Side-chain substitutions in a minibinder against LytT

The target was the sensory transduction protein LytT from Bacillales.

Target sequence: MNILLVDDEQLELDQLEYMLQQSFHLQTFFKAQDVSEALTYAKANTVHLALIDIHLPGQSGFELVKWLKNTQSHVHIVMVTAYQSFDYAQKALRLKVDNFITKPVVESELITAIKPFTVNKNHSEIIQQVLDYIHNHFDARLTLGDIAEDIHVNHAYLSRKFNEELEVSFPHYLNQYRIEAAKRLMNEKPFLSIAEVSEQCGFNSQHYFSQLFKKELGVNPSAFRKRI

Starting binder sequence: MSKEELKREYKEFADAYFSRFRGKLIAAENKEEADYVVRNLKDALFVNRGFFQFLGKKYLNDEDAREPMEFVDEYAERQWDEEIKPELKRFQ

In silico complex, binder last:
């Protein structure tokens, strides 16, 4: 899921991302500090969920909302506001945004506001153990059978439960997790070669990594790193 | 981000949480509403503390983050005693 966060304050964006990452593991976040940055991203990428501050310097968050609603047919929009006037509440209602939340952002209110559009952190205990296992071991060879053995559960049961709760196969989930990890690694350590990034994220083949990365993100890894 | 910047930013975030929830507490009409407000404030402060601990780890190191995190805990306690606790007496 591609999540666009728009607020002129970097720490507000960082807090939103932090809160969402506590509850949702496989999300792509893009943080923008103004309408121009947000539009640049949204013109190149599908946006599934947008959290948009009403108050942006020199620009109204409502104009970004109108653009997104006209161009992204499946976008869900939550406005973020200090709640400064009745006029803003009326504008949000007229634009039919999906919800809005008040600053300072409270995690429970945020999760409630987006719950219909995202995977809830309310995974079963057994699937949460699998997700934690992936978090700690994604960079090495890992199979659902290995996890099932380590946590003492039946493999067929775990596979079915995983598919039911996450709506994707384990191999597909792991590959997407590794792609997200590669994006973070390239940002944190820009001097690593693409081969090193691929290897550190648990891919056996740089060629496969590059193909999957391009399929998921629309650009190859080298091009992606130059843009960040 | 320096130790002093982290403390200043926490103060800004915390002041906003206390202000909002103090306003809700003043508007509460009974103990049940007041208890709900208090619970939600405690949950919000817990998450916000976690965020600032994360920032300290990211921009400082474990050693240098200790003093700012002591400030975080002391400031939250002080603000609770000054802004929230007095309002709760109305419901005792």
């Amino acid at each position: 899921m591609n999540i666009l966060l728009v607020d002129d304050e970097q720490l507000e964006l960082d807090q939103l991302e932090y809160m969402l990452q506590q509850s949702f593991h496989l999300q792509t976040f893009f943080k923008a500090q103004d309408v121009s940055e947000a539009l640049t991203y949204a013109k190149a990428n599908t946006v599934h969920l947008a959290l948009i501050d009403i108050h942006l310097p020199g620009q109204s968050g409502f104009e970004l909302v109108k653009w997104l609603k006209n161009t992204q047919s499946h976008v869900h929009i939550v406005m973020v506001t200090a709640y400064q006037s009745f006029d803003y509440a009326q504008k949000a209602l007229r634009l039919k945004v999906d919800n809005f939340i008040t600053k300072p952002v409270v995690e429970s209110e945020l999760i409630t506001a987006i719950k219909p559009f995202t995977v809830n952190k309310n995974h079963s205990e057994i699937i949460q153990q699998v997700l934690d296992y992936i978090h700690n071991h994604f960079d090495a060879r890992l199979t659902l059978g290995d996890i099932a053995e380590d946590i003492h559960v039946n493999h067929a049961y775990l596979s079915r439960k995983f598919n039911e709760e996450l709506e994707v196969s384990f191999p597909h989930y792991l590959n997407q997790y590794r792609i997200e990890a590669a994006k973070r690694l390239m940002n944190e350590k820009p001097f690593l070669s693409i081969a090193e990034v691929s290897e550190q994220c648990g891919f056996n083949s740089q060629h496969y990594f590059s193909q999957l990365f391009k399929k998921e993100l629309g650009v190859n890894p080298s091009a992606f790193r130059k843009r960040i | 981000m320096s130790k002093e910047e982290l403390k200043r930013e926490y103060k800004e975030f915390a002041d906003a949480y206390f202000s909002r929830f103090r306003g809700k507490l003043i508007a509460a009409e009974n103990k049940e509403e007041a208890d709900y407000v208090v619970r939600n404030l405690k949950d919000a402060l817990f998450v916000n503390r976690g965020f600032f601990q994360f920032l300290g780890k990211k921009y400082l190191n474990d050693e240098d983050a200790r003093e700012p995190m002591e400030f975080v805990d002391e400031y939250a306690e002080r603000q609770w005693d000054e802004e929230i606790k007095p309002e709760l007496k109305r419901f005792q």

All structures and binding effects described here were computed, and experiments would be needed to confirm them.

The first step made the substitution Y17→F in the binder's first helix. Y17 had rested against target P104, V105 and V106, hydrogen bonding to Q15 and the V105 backbone. The variant was predicted to bind far worse than the starting design, which remained the baseline. It could not be placed reliably on the target. Phenylalanine lacks only the hydroxyl, so the tyrosine's hydrogen bonds probably mattered greatly.

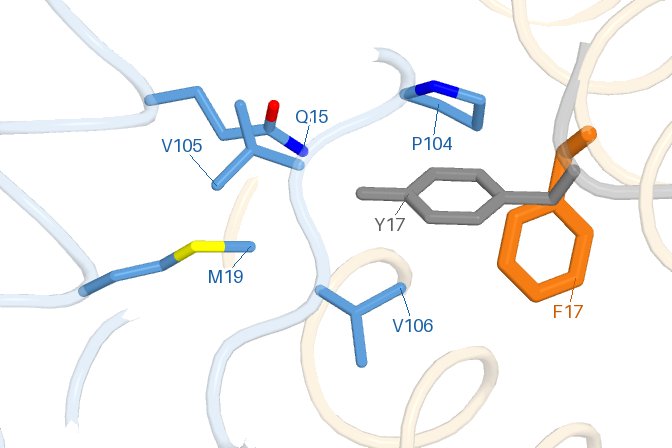
Y17→F near target Q15, P104 and V105, with the old side chain gray, the new one orange and target residues blue. Throughout, dashed lines are the polar contacts of just the one model drawn; a bond that most other predictions lack is treated as absent in the text.

Next, N48→L replaced a residue in the binder's second helix that hydrogen bonded to target Q15. This likely made the binder far looser than the baseline, and it was dropped. No dependable binding arrangement emerged. Leucine is similar in size to asparagine but may have left Q15 facing a group unable to hydrogen bond.

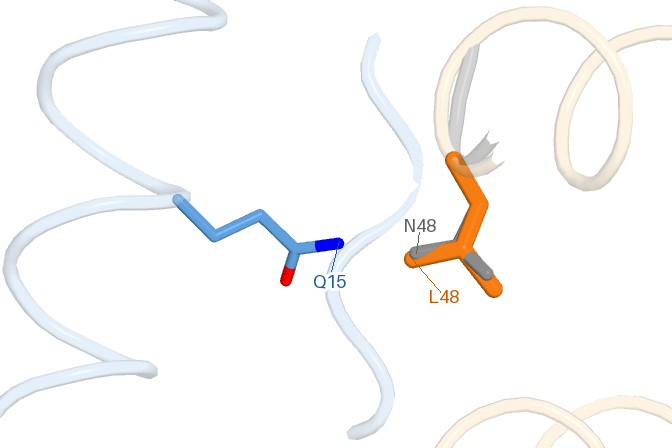
N48→L beside target Q15.

A44→V enlarged a second-helix residue that had no consistent contact with the target. The variant behaved as a severely compromised binder in the predictions and was set aside. Its position on the target was uncertain, and the contacts did not explain the loss.

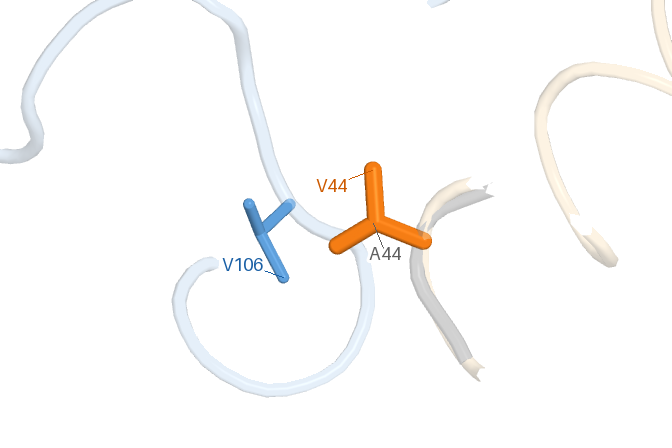
A44→V near target V106.

R20→M changed a first-helix arginine that lay against target P104, hydrogen bonded to its backbone and formed a salt bridge with target E109. The variant was predicted to bind better and became the baseline. M20 gave up the polar interactions but still covered P104. A flexible nonpolar chain plausibly suited the proline ring, while exposed salt bridges often contribute little because water competes for the charges.

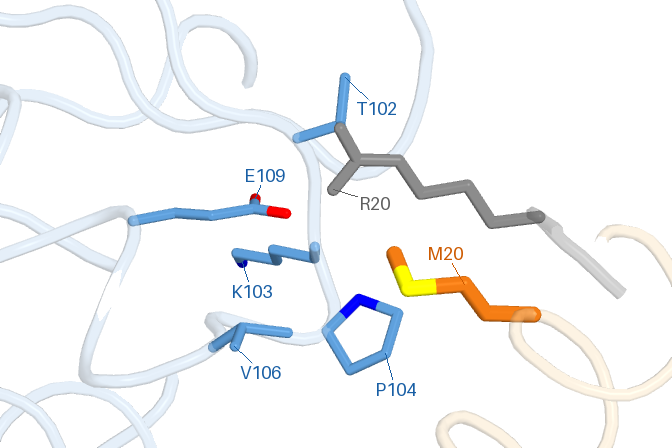
R20→M among target K103, P104, V106 and E109.

Y17→L exchanged the binder tyrosine, still touching target P104 and hydrogen bonded to Q15 and the V105 backbone, for an aliphatic residue. The expected result was a far looser binder, so tyrosine stayed. The complex could not be modelled with confidence. As with phenylalanine, hydrophobic contact alone seemed insufficient here.

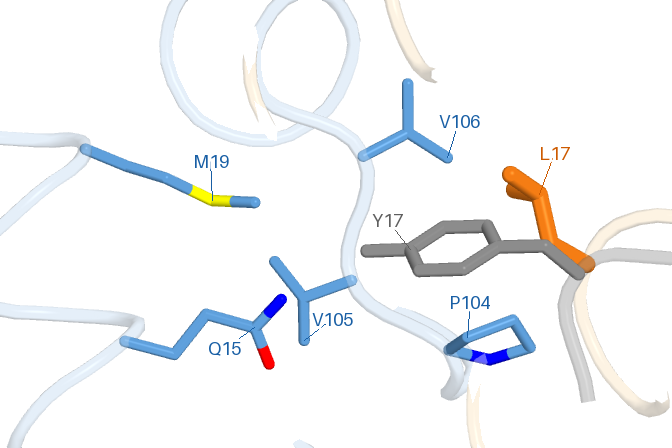
Y17→L near target Q15, P104 and V105.

V47→Y put a large ring on the second helix, where valine had touched target M19 and E107. The variant behaved as a weaker binder in the modelling and was not kept. Y47 still reached E107 but no longer met M19, suggesting that the compact valine fitted better against the methionine.

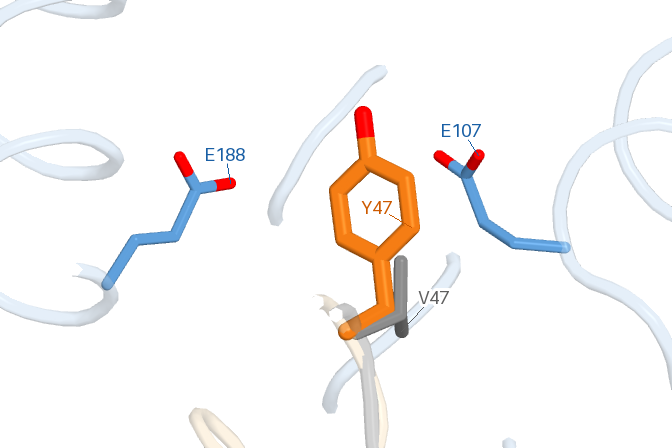
V47→Y with target E107 and E188.

F51→W enlarged a second-helix ring that sat against target D14, Q15 and Y18. Predicted binding was far worse, and the baseline stood. W51 kept those neighbors and added target L11, and binder K24 gained a salt bridge to target E109, but binder N48 lost its hydrogen bond to Q15. The bulkier ring may have disturbed the fit around Q15 by more than the added contacts could repay.

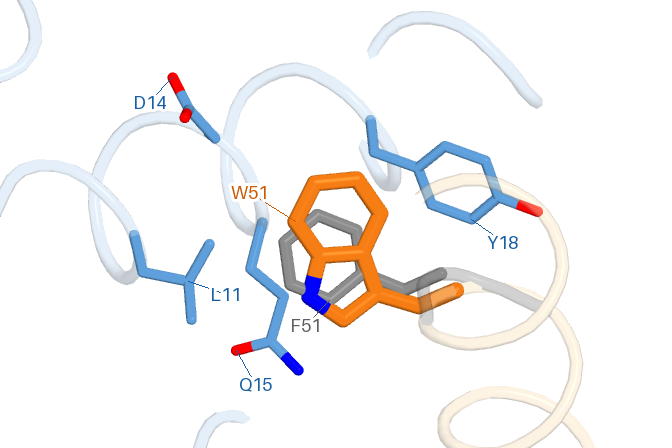
F51→W against target L11, D14, Q15 and Y18.

F13→I replaced a first-helix ring that spanned target L11, E12 and Q15. It likely loosened binding relative to the baseline and was discarded. I13 touched only L11, and the binder shifted, bringing its F51 onto L11 and taking its M1 away. The shorter, branched chain apparently could not cover the same surface.

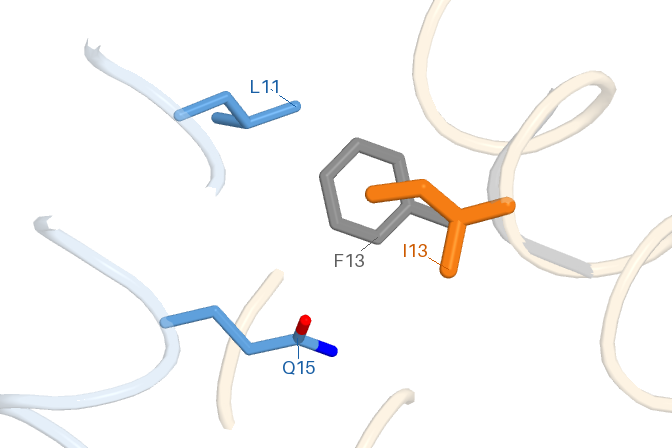
F13→I beside target L11 and Q15.

F54→K introduced a charge where a second-helix phenylalanine had leaned on target Y18. In the predictions this variant was a greatly impaired binder, and F54 was retained. No trustworthy placement was found, perhaps because a flexible lysine could not replace the contact between aromatic rings.

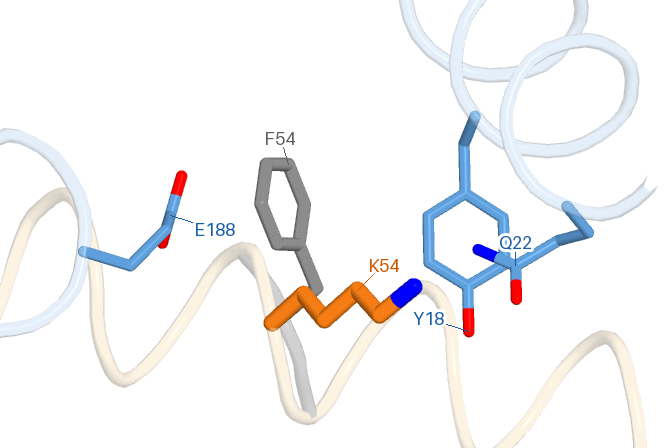
F54→K near target Y18 and Q22.

F54→N tried a small, neutral, polar residue in place of the same ring against target Y18. This variant was also computed to bind far worse than the baseline and was dropped. N54 only grazed Y18, and the binder moved. Together, the lysine and asparagine results suggested that Y18 needed a broad nonpolar partner.

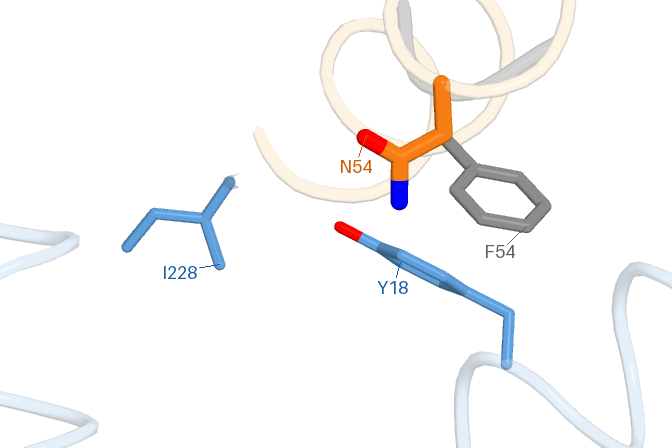
F54→N with target Y18 and I228.

Y17→N placed a short amide where the binder's tyrosine had reached target Q15, P104 and V105. It likely made a far looser binder, leaving the baseline unchanged. The bound arrangement was again unresolved. Asparagine can hydrogen bond but lacks reach, so this site probably required both the ring and the hydroxyl at its tip.

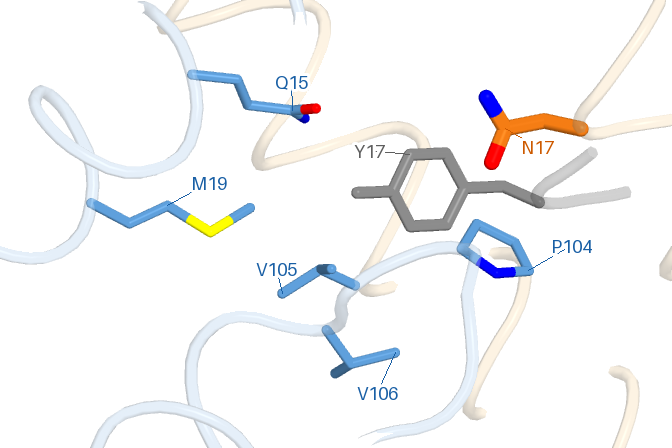
Y17→N near target Q15, P104 and V105.

F13→W offered a larger ring to target L11, E12 and Q15, the patch that phenylalanine had covered. The variant was modelled as a much poorer binder and was not carried forward. W13 touched the same residues, but the binder was displaced: its Y17 lost packing against target V105, while its K24 gained a salt bridge to target E109. The extra bulk may have pried the tyrosine out of its best fit.

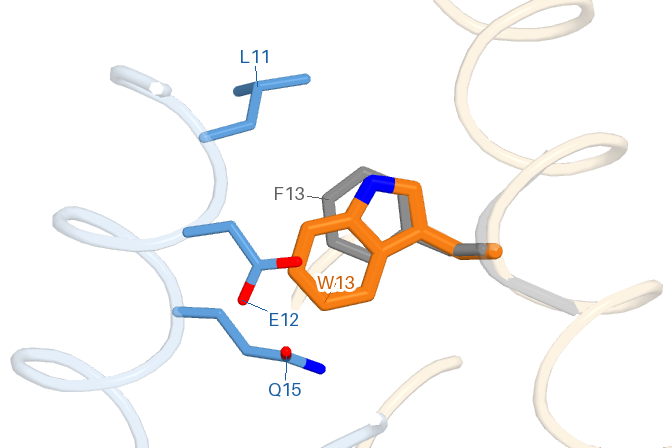
F13→W against target L11, E12 and Q15.

M20→G removed the binder side chain that covered target P104. Binding was predicted to be worse, so methionine remained. G20 made no lasting target contact, and the binder settled differently. Uncovering the proline was a likely cause, and glycine may also have destabilized the first helix.

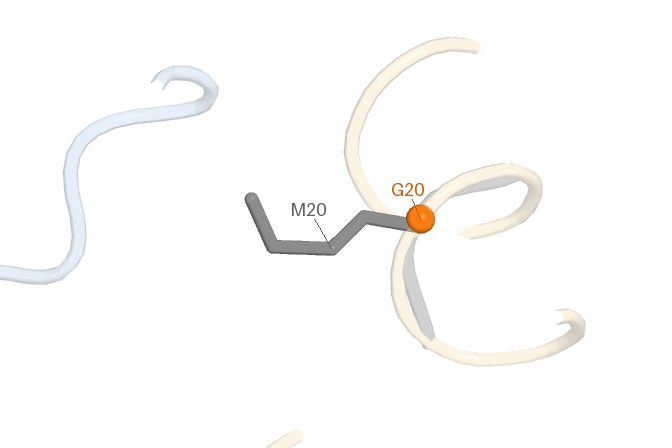
M20→G on the binder, with no target residue near enough to show.

D35→E lengthened an acidic second-helix residue that had no persistent target contact. The binder was expected to be neither appreciably tighter nor looser, and the baseline kept D35. E35 did not engage the target either, consistent with a conservative change away from the interface having little effect.

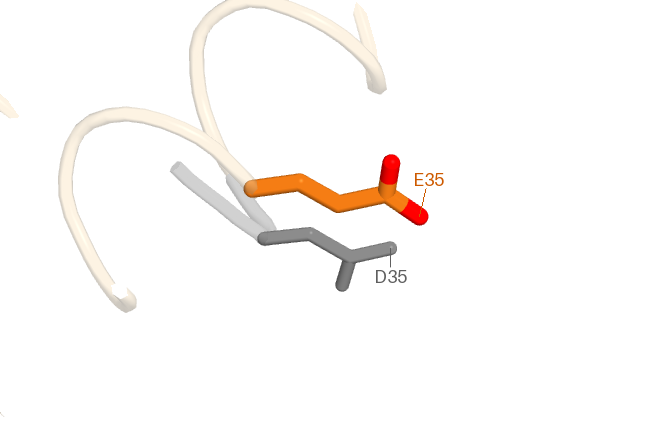
D35→E on the binder, with no target residue in range.

A16→I added bulk to a first-helix alanine that sat against target P104. The variant behaved as a far weaker binder in the calculations and was rejected. I16 still touched P104, but the binder changed position, suggesting that there was room for only a small side chain.

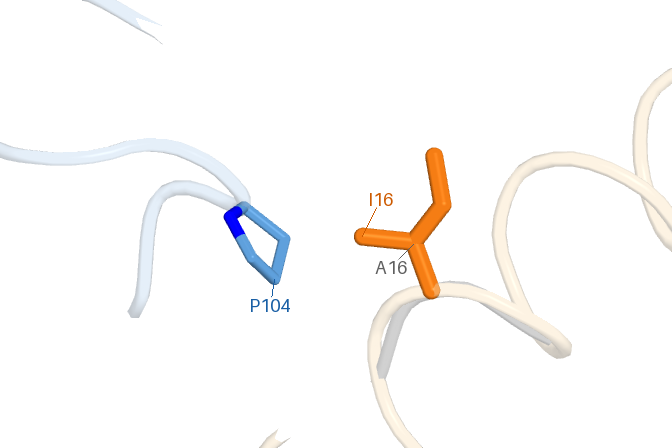
A16→I beside target P104.

E9→R reversed the charge of a first-helix binder residue that touched target L11. The variant was predicted to bind better and became the baseline, carrying M20 with it. R9 kept the L11 contact and formed a salt bridge with the target's own E9. The gain probably came from turning repulsion into attraction beside an acidic stretch of the target.

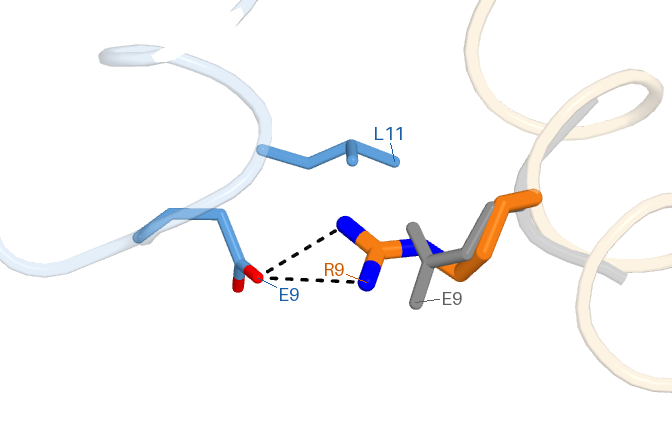
Binder E9→R with target E9 and L11.

F13→R put a positive charge in place of the binder ring that lay over target L11, E12 and Q15. It likely made the binder looser than the baseline and was not kept. R13 touched L11 and Q15, formed a salt bridge with E12 and hydrogen bonded to Q15, but binder M1 and L55 both lost contact with L11. The new polar bonds apparently did not make up for poorer hydrophobic packing.

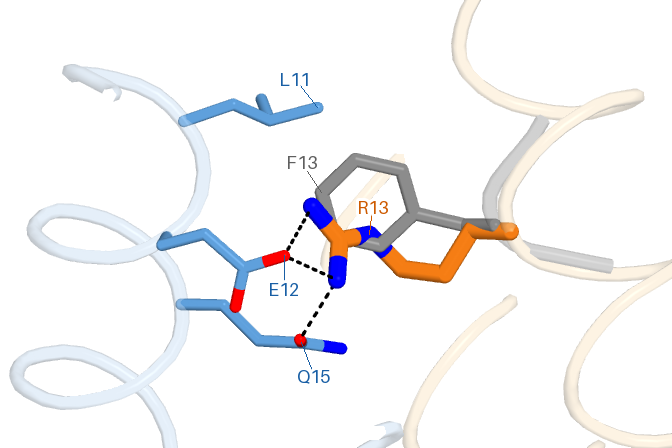
F13→R against target L11, E12 and Q15.

The best design overall was E9→R/R20→M, which had a confidently modelled interface and was predicted to bind far better than the start.

Final binder sequence: MSKEELKRRYKEFADAYFSMFRGKLIAAENKEEADYVVRNLKDALFVNRGFFQFLGKKYLNDEDAREPMEFVDEYAERQWDEEIKPELKRFQ

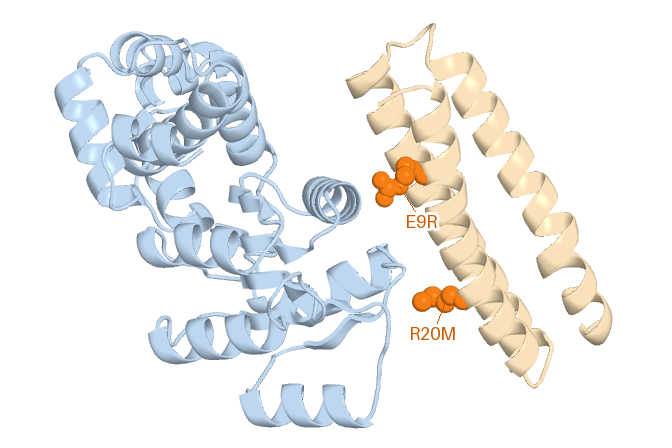
The final complex, with the target pale blue, the binder pale orange and the side chains of binder R9 and M20 as orange spheres.

Taken together, the predictions favored a binder built around closely fitted aromatic residues. They called for tyrosine at position 17 to link target Q15 and the V105 backbone. Phenylalanine was preferred at 13 over target L11, E12 and Q15, at 51 over target L11, D14, Q15 and Y18, and at 54 against Y18. Around this core, they favored methionine at 20 and alanine at 16 against target P104, valine at 47 against target M19, and arginine at 9 opposite target E9. Binder A44 and N48 were also worth keeping, although neither made a steady target contact in the final model.

The predictions disfavored extra bulk at binder positions 13, 16, 44, 47 and 51, loss of the ring at 13 or 54, loss of the hydroxyl at 17, leucine at 48 and glycine at 20. An added salt bridge accompanied better predicted binding only where the surrounding contacts were preserved.